# An antibody Fv against a Pedobacter helix-turn-helix domain

The surface covered by the binder was built from several helices and two short loops of a helix-turn-helix domain-containing protein from Pedobacter. It mixed exposed hydrophobic side chains with acidic and basic ones, and the antibody Fv reached across it with both chains.

Target sequence: MGEEMHYQLISERIRLKRIQLEITQEKMAAELKISISTYSKNEKNAKDIPLERFFHIAQLLDFPVEEIISQ

Starting Fv: VH: QVHLVQSGAEVKKPGASVKVSCKASGYTFTTGRIHWVRQAPGQRLEWMGWIKDALDLTRYSQKFQDRVTITRDTSASTAYMELSSLRSEDTAVYYCALREPSGFFYREIIWGQGTMVTVSS VL: DIVMTQSPDSLAVSLGERATINCKSSQNLLFGGTNKNYLAWYQQKPGQPPKLLFYWASRRESGVPDRFSGSGSGTDFTLTISSLQAEDVAVYYCHQTLTARWTFGGGTKVEIK

Backbone model:
């Protein structure tokens, strides 16, 4: 799997998990202390997520990192 | 290791309310997701709702949404489940269960010891 | 809600024999892109909370004896006890964790024949 395709998979996993937990992008952005626009862009482009924020997203979604990044 | 300690058994009359507490021992539970689940005698486990303090978010089962309120006291590391307008069919063991905030690896759901609530005249 | 159906409701098995418990979900429990089935198995003894045996359908929890195995994918799952022991007398439940709106199977009571 190419690197770009893997980041797209990570983005899709984050989005699906958030939806399954019934959490809005607004709630995510508020807790991460970023704009809704910034969160939306990060969710679509996981490559651009700062490392610290990535772990915070995983924590908020109760989504183990080993699962998020698995191939 | 986190332990969940629930309040003691309760006997209630129909029409009353009950409030069960769930205290996280050793760690704060407020960064995790607390679920409330009940089990009537001889019946399956039945989900009632969850709270995640970090997101200021509560979700309820459609069956219970008109009668259940889930709250927390962050400073006491304690969650509460209040069920109103009790009926005899609400007689059950009530559990809290914690989905810890994830790190790198999967973490087991941690269950409280259960609280028996008996509703009788 | 995702409906979880267990069979049989009860099962009597001789010591040392195989016990097989089935669980079926109304929806696919594979989480998109991860190849993980969000299905857990629990053992519950009288007066106790459920004890985790397996998560992700087949991943054994620490301390669970090798005679237990979890298998299946998608909508059909199996818990197997290859050689039943006296301490395995309990009710067994499947639990879907795909959604935060948890649902549980009806349970399978396992007894010594």
């Amino acid at each position: 799997m190419g690197e770009e395709m893997h980041y797209q998979l990570i983005s899709e996993r984050i989005r699906l998990k958030r939806i399954q937990l019934e959490i809005t992008q607004e709630k995510m952005a508020a807790e991460l202390k970023i704009s809704i626009s910034t969160y939306s862009k990060n969710e679509k482009n996981a490559k651009d997520i700062p490392l610290e924020r990535f772990f915070h997203i995983a924590q908020l979604l109760d989504f183990p990192v080993e699962e998020i990044i698995s191939q | 290791q986190v332990h969940l300690v629930q309040s003691g058994a309760e006997v209630k009359k129909p029409g009353a309310s009950v409030k069960v507490s769930c205290k996280a021992s050793g760690y704060t539970f407020t960064t995790g997701r607390i679920h409330w689940v009940r089990q009537a005698p001889g019946q399956r486990l039945e989900w009632m709702g969850w709270i995640k303090d970090a997101l200021d978010l509560t979700r309820y089962s459609q069956k219970f949404q008109d009668r259940v309120t889930i709250t927390r006291d962050t400073s006491a590391s304690t969650a509460y489940m209040e069920l109103s307008s009790l009926r005899s069919e609400d007689t059950a063991v009530y559990y809290c269960a914690l989905r810890e905030p994830s790190g790198f690896f999967y973490r087991e759901i941690i269950w409280g010891q259960g609280t028996m609530v008996t509703v009788s005249s | 809600d995702i409906v979880m159906t267990q069979s049989p409701d009860s099962l009597a098995v001789s010591l040392g024999e195989r016990a097989t418990i089935n669980c079926k979900s109304s929806q696919n429990l594979l989480f998109g892109g991860t190849n993980k089935n969000y299905l857990a198995w629990y053992q519950q003894k009288p007066g106790q909370p459920p004890k985790l045996l397996f998560y992700w359908a087949s991943r054994r929890e620490s301390g669970v004896p090798d005679r237990f195995s979890g298998s299946g994918s998608g909508t059909d799952f199996t818990l197997t006890i290859s050689s039943l022991q006296a301490e395995d007398v309990a009710v067994y439940y499947c639990h879907q964790t795909l959604t935060a709106r948890w649902t549980f199977g009806g349970g399978t009571k396992v007894e010594i024949k």

Binder residues carry H: or L: for the heavy or light chain, target residues have no prefix, and numbering is sequential along each chain rather than following an antibody scheme. All structures and binding outcomes here were computed, and none has been measured. Each trial mutated the best design so far, the incumbent, and was compared with it.

In the starting model, the heavy chain covered I23, K27, E31 and the stretch from A58 to I69. The light chain lay along the helix from R13 to Q20 and also reached E22, F63 and E67.

## CDR-H2 beside L21 and I23

Trial 1 was H:L55Y. The leucine packed against I23, E31 and L60 and formed a hydrogen bond with K27 involving the backbone. The mutation was predicted to be strongly deleterious. The variant could not be placed on the target with confidence, so its contacts were unknown. A plausible reading was that the longer, rigid tyrosine did not fit a space suited to a branched aliphatic side chain.

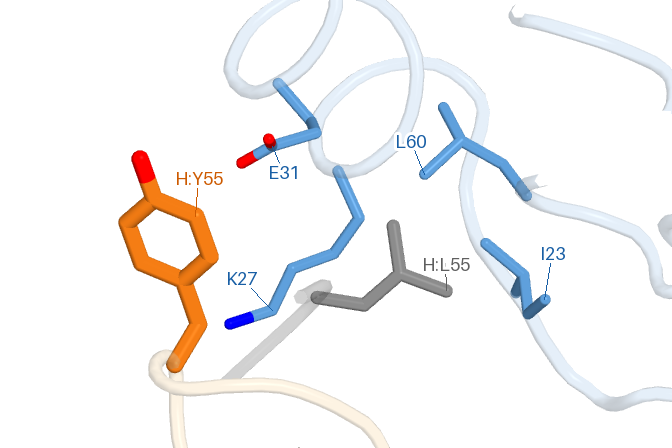
H:L55Y is laid onto the earlier pose beside I23, K27, E31 and L60, with the old side chain gray, the new one orange and target residues blue. In every panel, a dashed line is a polar contact in that particular model; the description keeps to bonds found in a majority of the models.

Trial 2, H:W50M, replaced a tryptophan that only grazed L21. The variant ranked far lower. Methionine made no consistent target contact, and CDR-H3 lost contacts with D62, E66 and I69. Such distant losses suggested that the indole supported the surrounding binder loops.

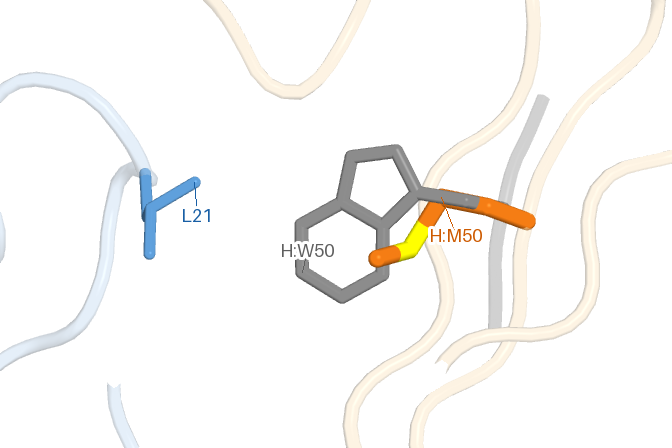
H:W50M is shown with target L21.

## CDR-L3 along Q20 to E22

In trial 3, L:R101D reversed the charge of an arginine that formed a salt bridge with E22. This was predicted to be deleterious. Aspartate found no stable partner, and the heavy chain adjusted, gaining contacts with K27, E31 and Q59 but losing hydrogen bonds to K27 and E22 and some packing on D62. Removing the positive partner of E22 was the simplest explanation.

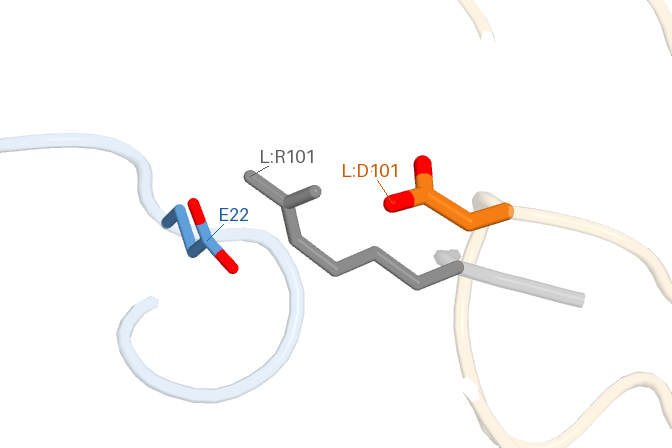
L:R101D is shown with target E22.

Trial 4 moved one residue back with L:A100G, where alanine lightly brushed Q20 and L21. This variant ranked higher and became the incumbent. Glycine brushed the same residues, and the salt bridge from H:R59 to E22 disappeared, so the contacts did not explain the gain. Glycine's conformational freedom may have let the loop settle more comfortably against the helix end.

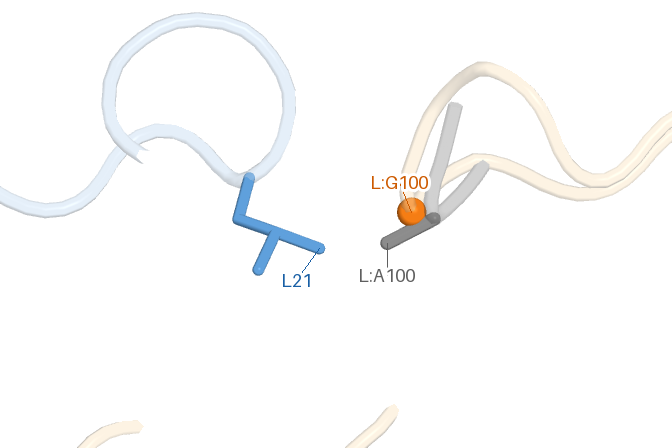
L:A100G is shown with target L21.

## CDR-H3 against V65 and E66

Trial 5 combined H:F104G + L:T34V. The phenylalanine packed on V65, E66 and I69 and made main-chain hydrogen bonds with V65 and E66, while the threonine rested against R13. The pair was predicted to be deleterious. Valine still packed on R13, but glycine had no lasting contact, and H:S102, H:G103 and H:Y106 lost their hydrogen bonds to F63, V65 and E66. The ring may have held the loop in register, although neither mutation was tested alone.

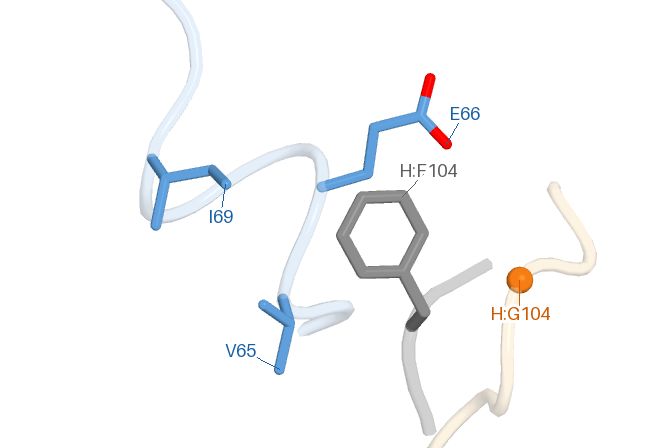
H:F104G is shown with target V65, E66 and I69.

Next along the loop, trial 6 introduced H:F105D + H:Y106L. H:F105 skimmed P64 and E66, and H:Y106 made a backbone hydrogen bond with E66. The variant ranked below the incumbent. Neither new residue engaged the target consistently, H:S102 lost its hold on F63 and P64, and H:G103 lost its bond to V65. The aromatics may have shaped the loop, or an aspartate may have been unwelcome near E66; the trial could not separate these effects.

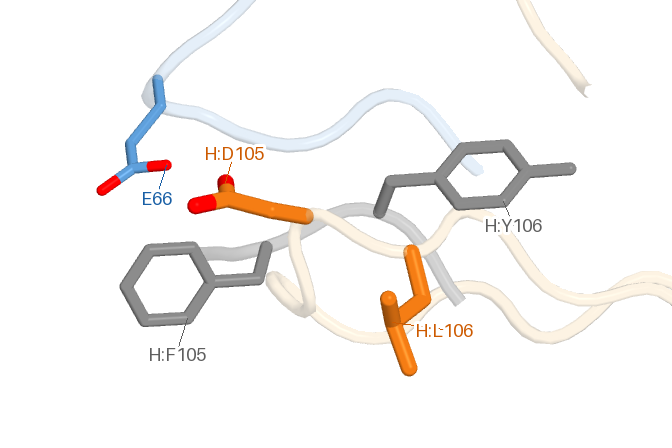
H:F105D + H:Y106L is shown with target E66, with the old binder laid onto the new pose.

## The heavy chain around Q59 and D62

Trial 7 was H:R33Q, at a CDR-H1 arginine that packed against D62 and formed a salt bridge with it. The prediction was strongly deleterious. Glutamine still hydrogen-bonded to D62, while H:T31 lost its packing on Q59, and new contacts with K27 and E22 did not compensate. A neutral hydrogen bond was apparently a poor substitute for the charge and reach of arginine.

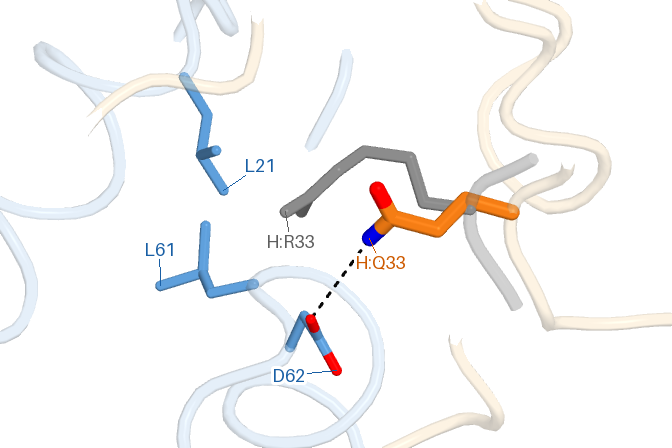
H:R33Q is shown with target L21, L61 and D62.

In trial 8, H:P101N replaced a proline in marginal contact with Q59 and D62. It was predicted to be neutral, and the incumbent was retained. Asparagine packed on Q59 as H:T31 let go of it, perhaps an even exchange. The proline ring did not seem essential to this loop.

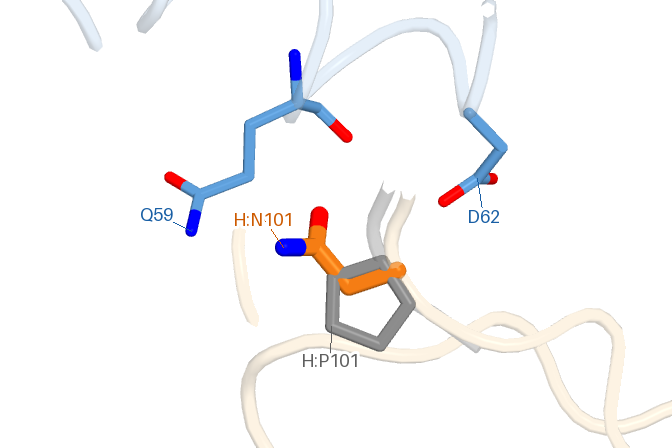
H:P101N is shown with target Q59 and D62.

Trial 9 paired H:R99N + H:E100K. The arginine packed on D62, which the glutamate only just reached. Together the mutations ranked lower. Asparagine kept a faint contact with D62, lysine made no steady one, and CDR-H3 again lost interactions with F63, P64 and E66. Moving the positive charge along by one residue seemed to unsettle the loop, though either mutation could have been responsible.

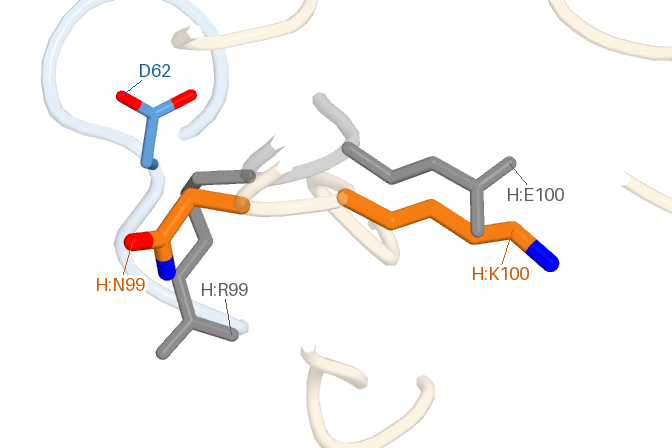
H:R99N + H:E100K is shown with target D62.

## The E22–I23 loop

Trial 10, H:L57N, altered a CDR-H2 leucine that packed on I23. The variant ranked far below the incumbent, and its position on the target was too uncertain to read contacts from. A polar amide was probably a poor cover for isoleucine, which offers no side-chain hydrogen-bonding partner.

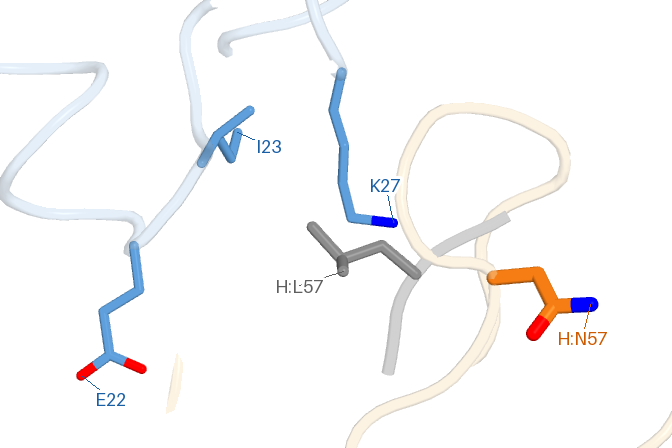
H:L57N is shown with target E22, I23 and K27.

With L:R101N, trial 11 revisited the arginine that packed on E22 and paired with its charge. This was predicted to be strongly deleterious. Asparagine made no stable contact, and although H:R59 regained its salt bridge to E22, L:F31 lost packing on R13 and Q20. Since both a neutral and an acidic replacement had fared poorly, losing arginine seemed to matter more than any repulsion. The contacts did not explain why asparagine cost more than aspartate.

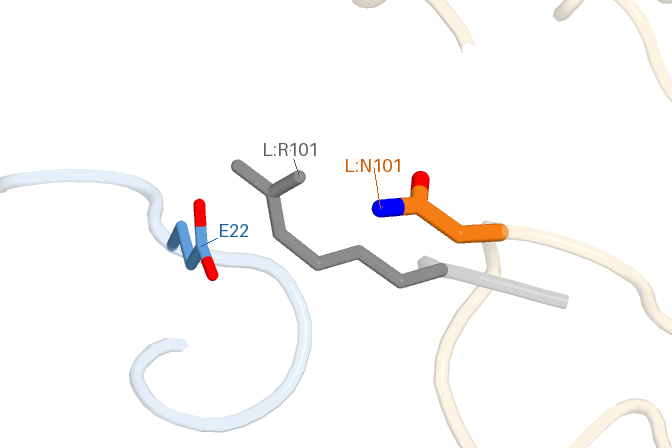
L:R101N is shown with target E22.

Trial 12 joined H:F104I + L:R101H, changing both the ring on V65, E66 and I69 and the arginine on E22. The combination ranked much lower. Isoleucine preserved the main-chain bonds to V65 and E66 but not the packing. Histidine, shorter than arginine and mostly uncharged, did not hold E22, which H:R59 again took up. The result matched the earlier losses at L:101, but the share due to each mutation was unknown.

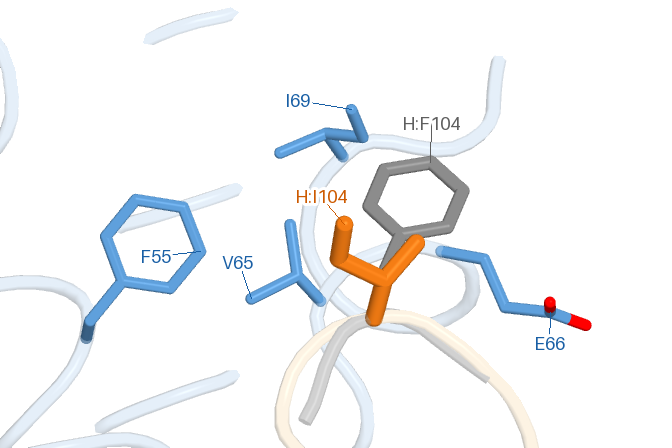
H:F104I is shown with target F55, V65, E66 and I69.

## CDR-H1 between L21 and D62

Trial 13 put H:R33V in place of the arginine paired with D62. The mutation was predicted to be highly deleterious. Valine made no persistent contact. H:R99 formed a salt bridge with D62, but H:K52 lost its own, along with its packing on L60, and H:D56 lost its bond to K27. A short nonpolar side chain seemed unable to sustain this network.

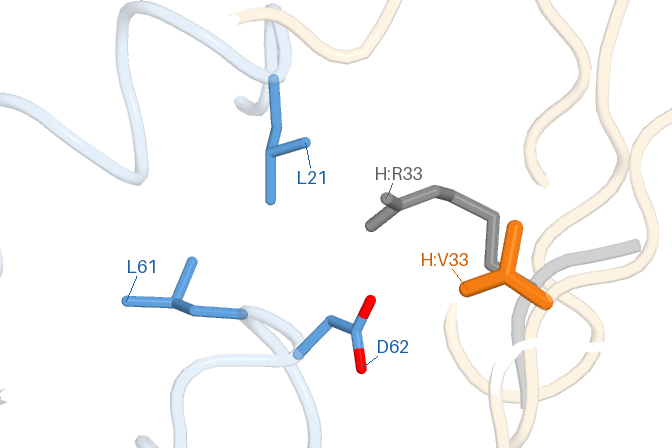
H:R33V is shown with target L21, L61 and D62.

Trial 14 exchanged the same D62-bound arginine through H:R33W. It ranked lower, by a smaller margin than the glutamine or valine variants. Tryptophan packed on L21 and I23 instead of D62, and H:T31 lost Q59. The hydrophobic contact probably recovered part of the cost of the missing salt bridge.

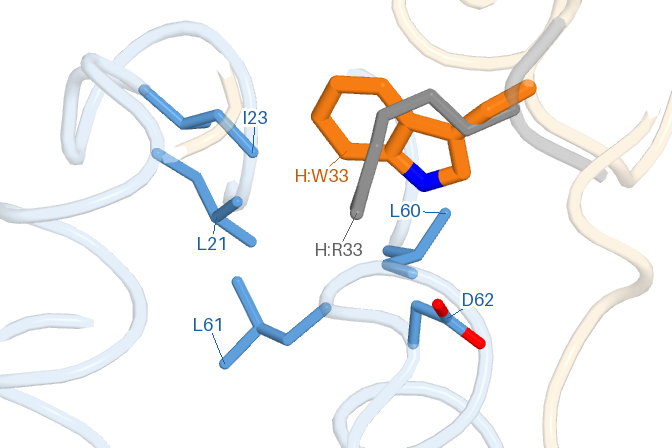
H:R33W is shown with target L21, I23, L60, L61 and D62.

## The R13 and E31 flanks

Trial 15 combined H:P101S + L:G33D. The proline lay loosely against Q59 and D62, and the CDR-L1 glycine made a backbone hydrogen bond to R13. The pair was predicted to be beneficial and became the incumbent. Serine touched the target as lightly as proline had, whereas aspartate formed a salt bridge with R13 and packed on L9. The new charge pair was the likelier source of the gain, particularly as H:P101N had been neutral, but it was not isolated.

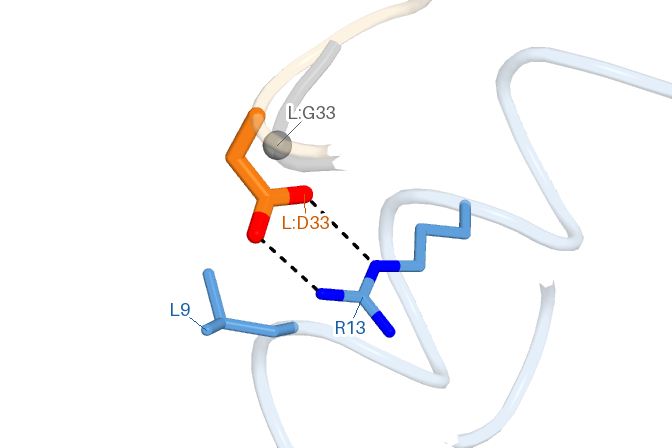
L:G33D is shown with target L9 and R13.

Trial 16, H:L55S, returned to the leucine set against I23, K27, E31 and L60. The variant ranked far lower. Serine made no consistent contact, and the Fv adopted a different pose. With both a larger and a smaller replacement disfavored, this site appeared to select for leucine's size and nonpolar shape.

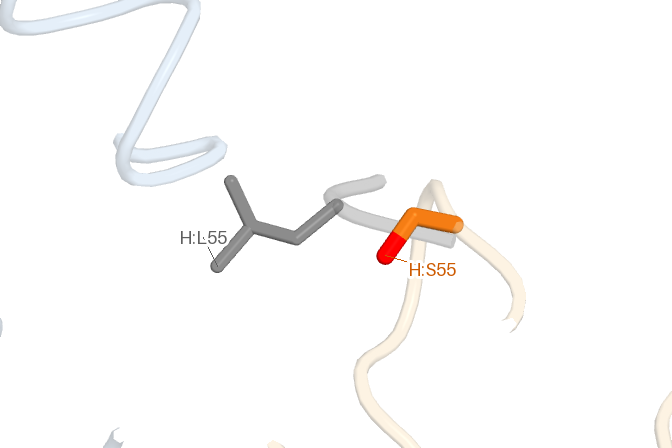
H:L55S is shown with the old binder laid onto the new pose, with no target residue close enough to draw.

## The assembled interface

The best design overall came from trial 15 and carried H:P101S + L:G33D + L:A100G. It ranked far higher than the start, and its interface was predicted with confidence. In this model L:G100 also made a main-chain hydrogen bond with Q20.

Final Fv: VH: QVHLVQSGAEVKKPGASVKVSCKASGYTFTTGRIHWVRQAPGQRLEWMGWIKDALDLTRYSQKFQDRVTITRDTSASTAYMELSSLRSEDTAVYYCALRESSGFFYREIIWGQGTMVTVSS VL: DIVMTQSPDSLAVSLGERATINCKSSQNLLFGDTNKNYLAWYQQKPGQPPKLLFYWASRRESGVPDRFSGSGSGTDFTLTISSLQAEDVAVYYCHQTLTGRWTFGGGTKVEIK

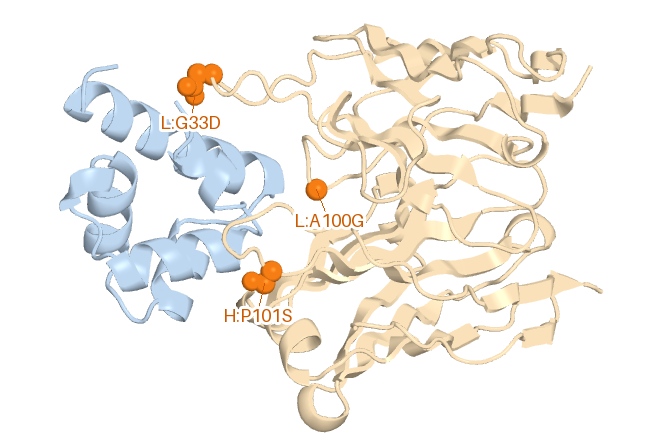
The whole final complex is shown with the target pale blue, the binder pale orange and side chains differing from the start as orange spheres.

The predictions favored long, positive side chains facing the target's acidic loop residues: arginine at H:33 for D62, supported by H:K52, and arginine at L:101 for E22. They favored leucines at H:55 and H:57 over the patch around I23, and tryptophan at H:50 despite its slight direct contact. With less certainty, because the mutations came in pairs, they favored aspartate at L:33 opposite R13 and an intact CDR-H3, with H:R99 at D62 and aromatics at H:104 to H:106 along P64 to I69. L:F31 packed across the R13 helix and F63 but was never varied.

Glycine was preferred to alanine at L:100, and H:101 appeared to tolerate small polar residues. The changes the predictions argued against were removing either charge-paired arginine, making the leucines polar or enlarging H:55, and stripping out aromatics that seemed to hold the loops in place.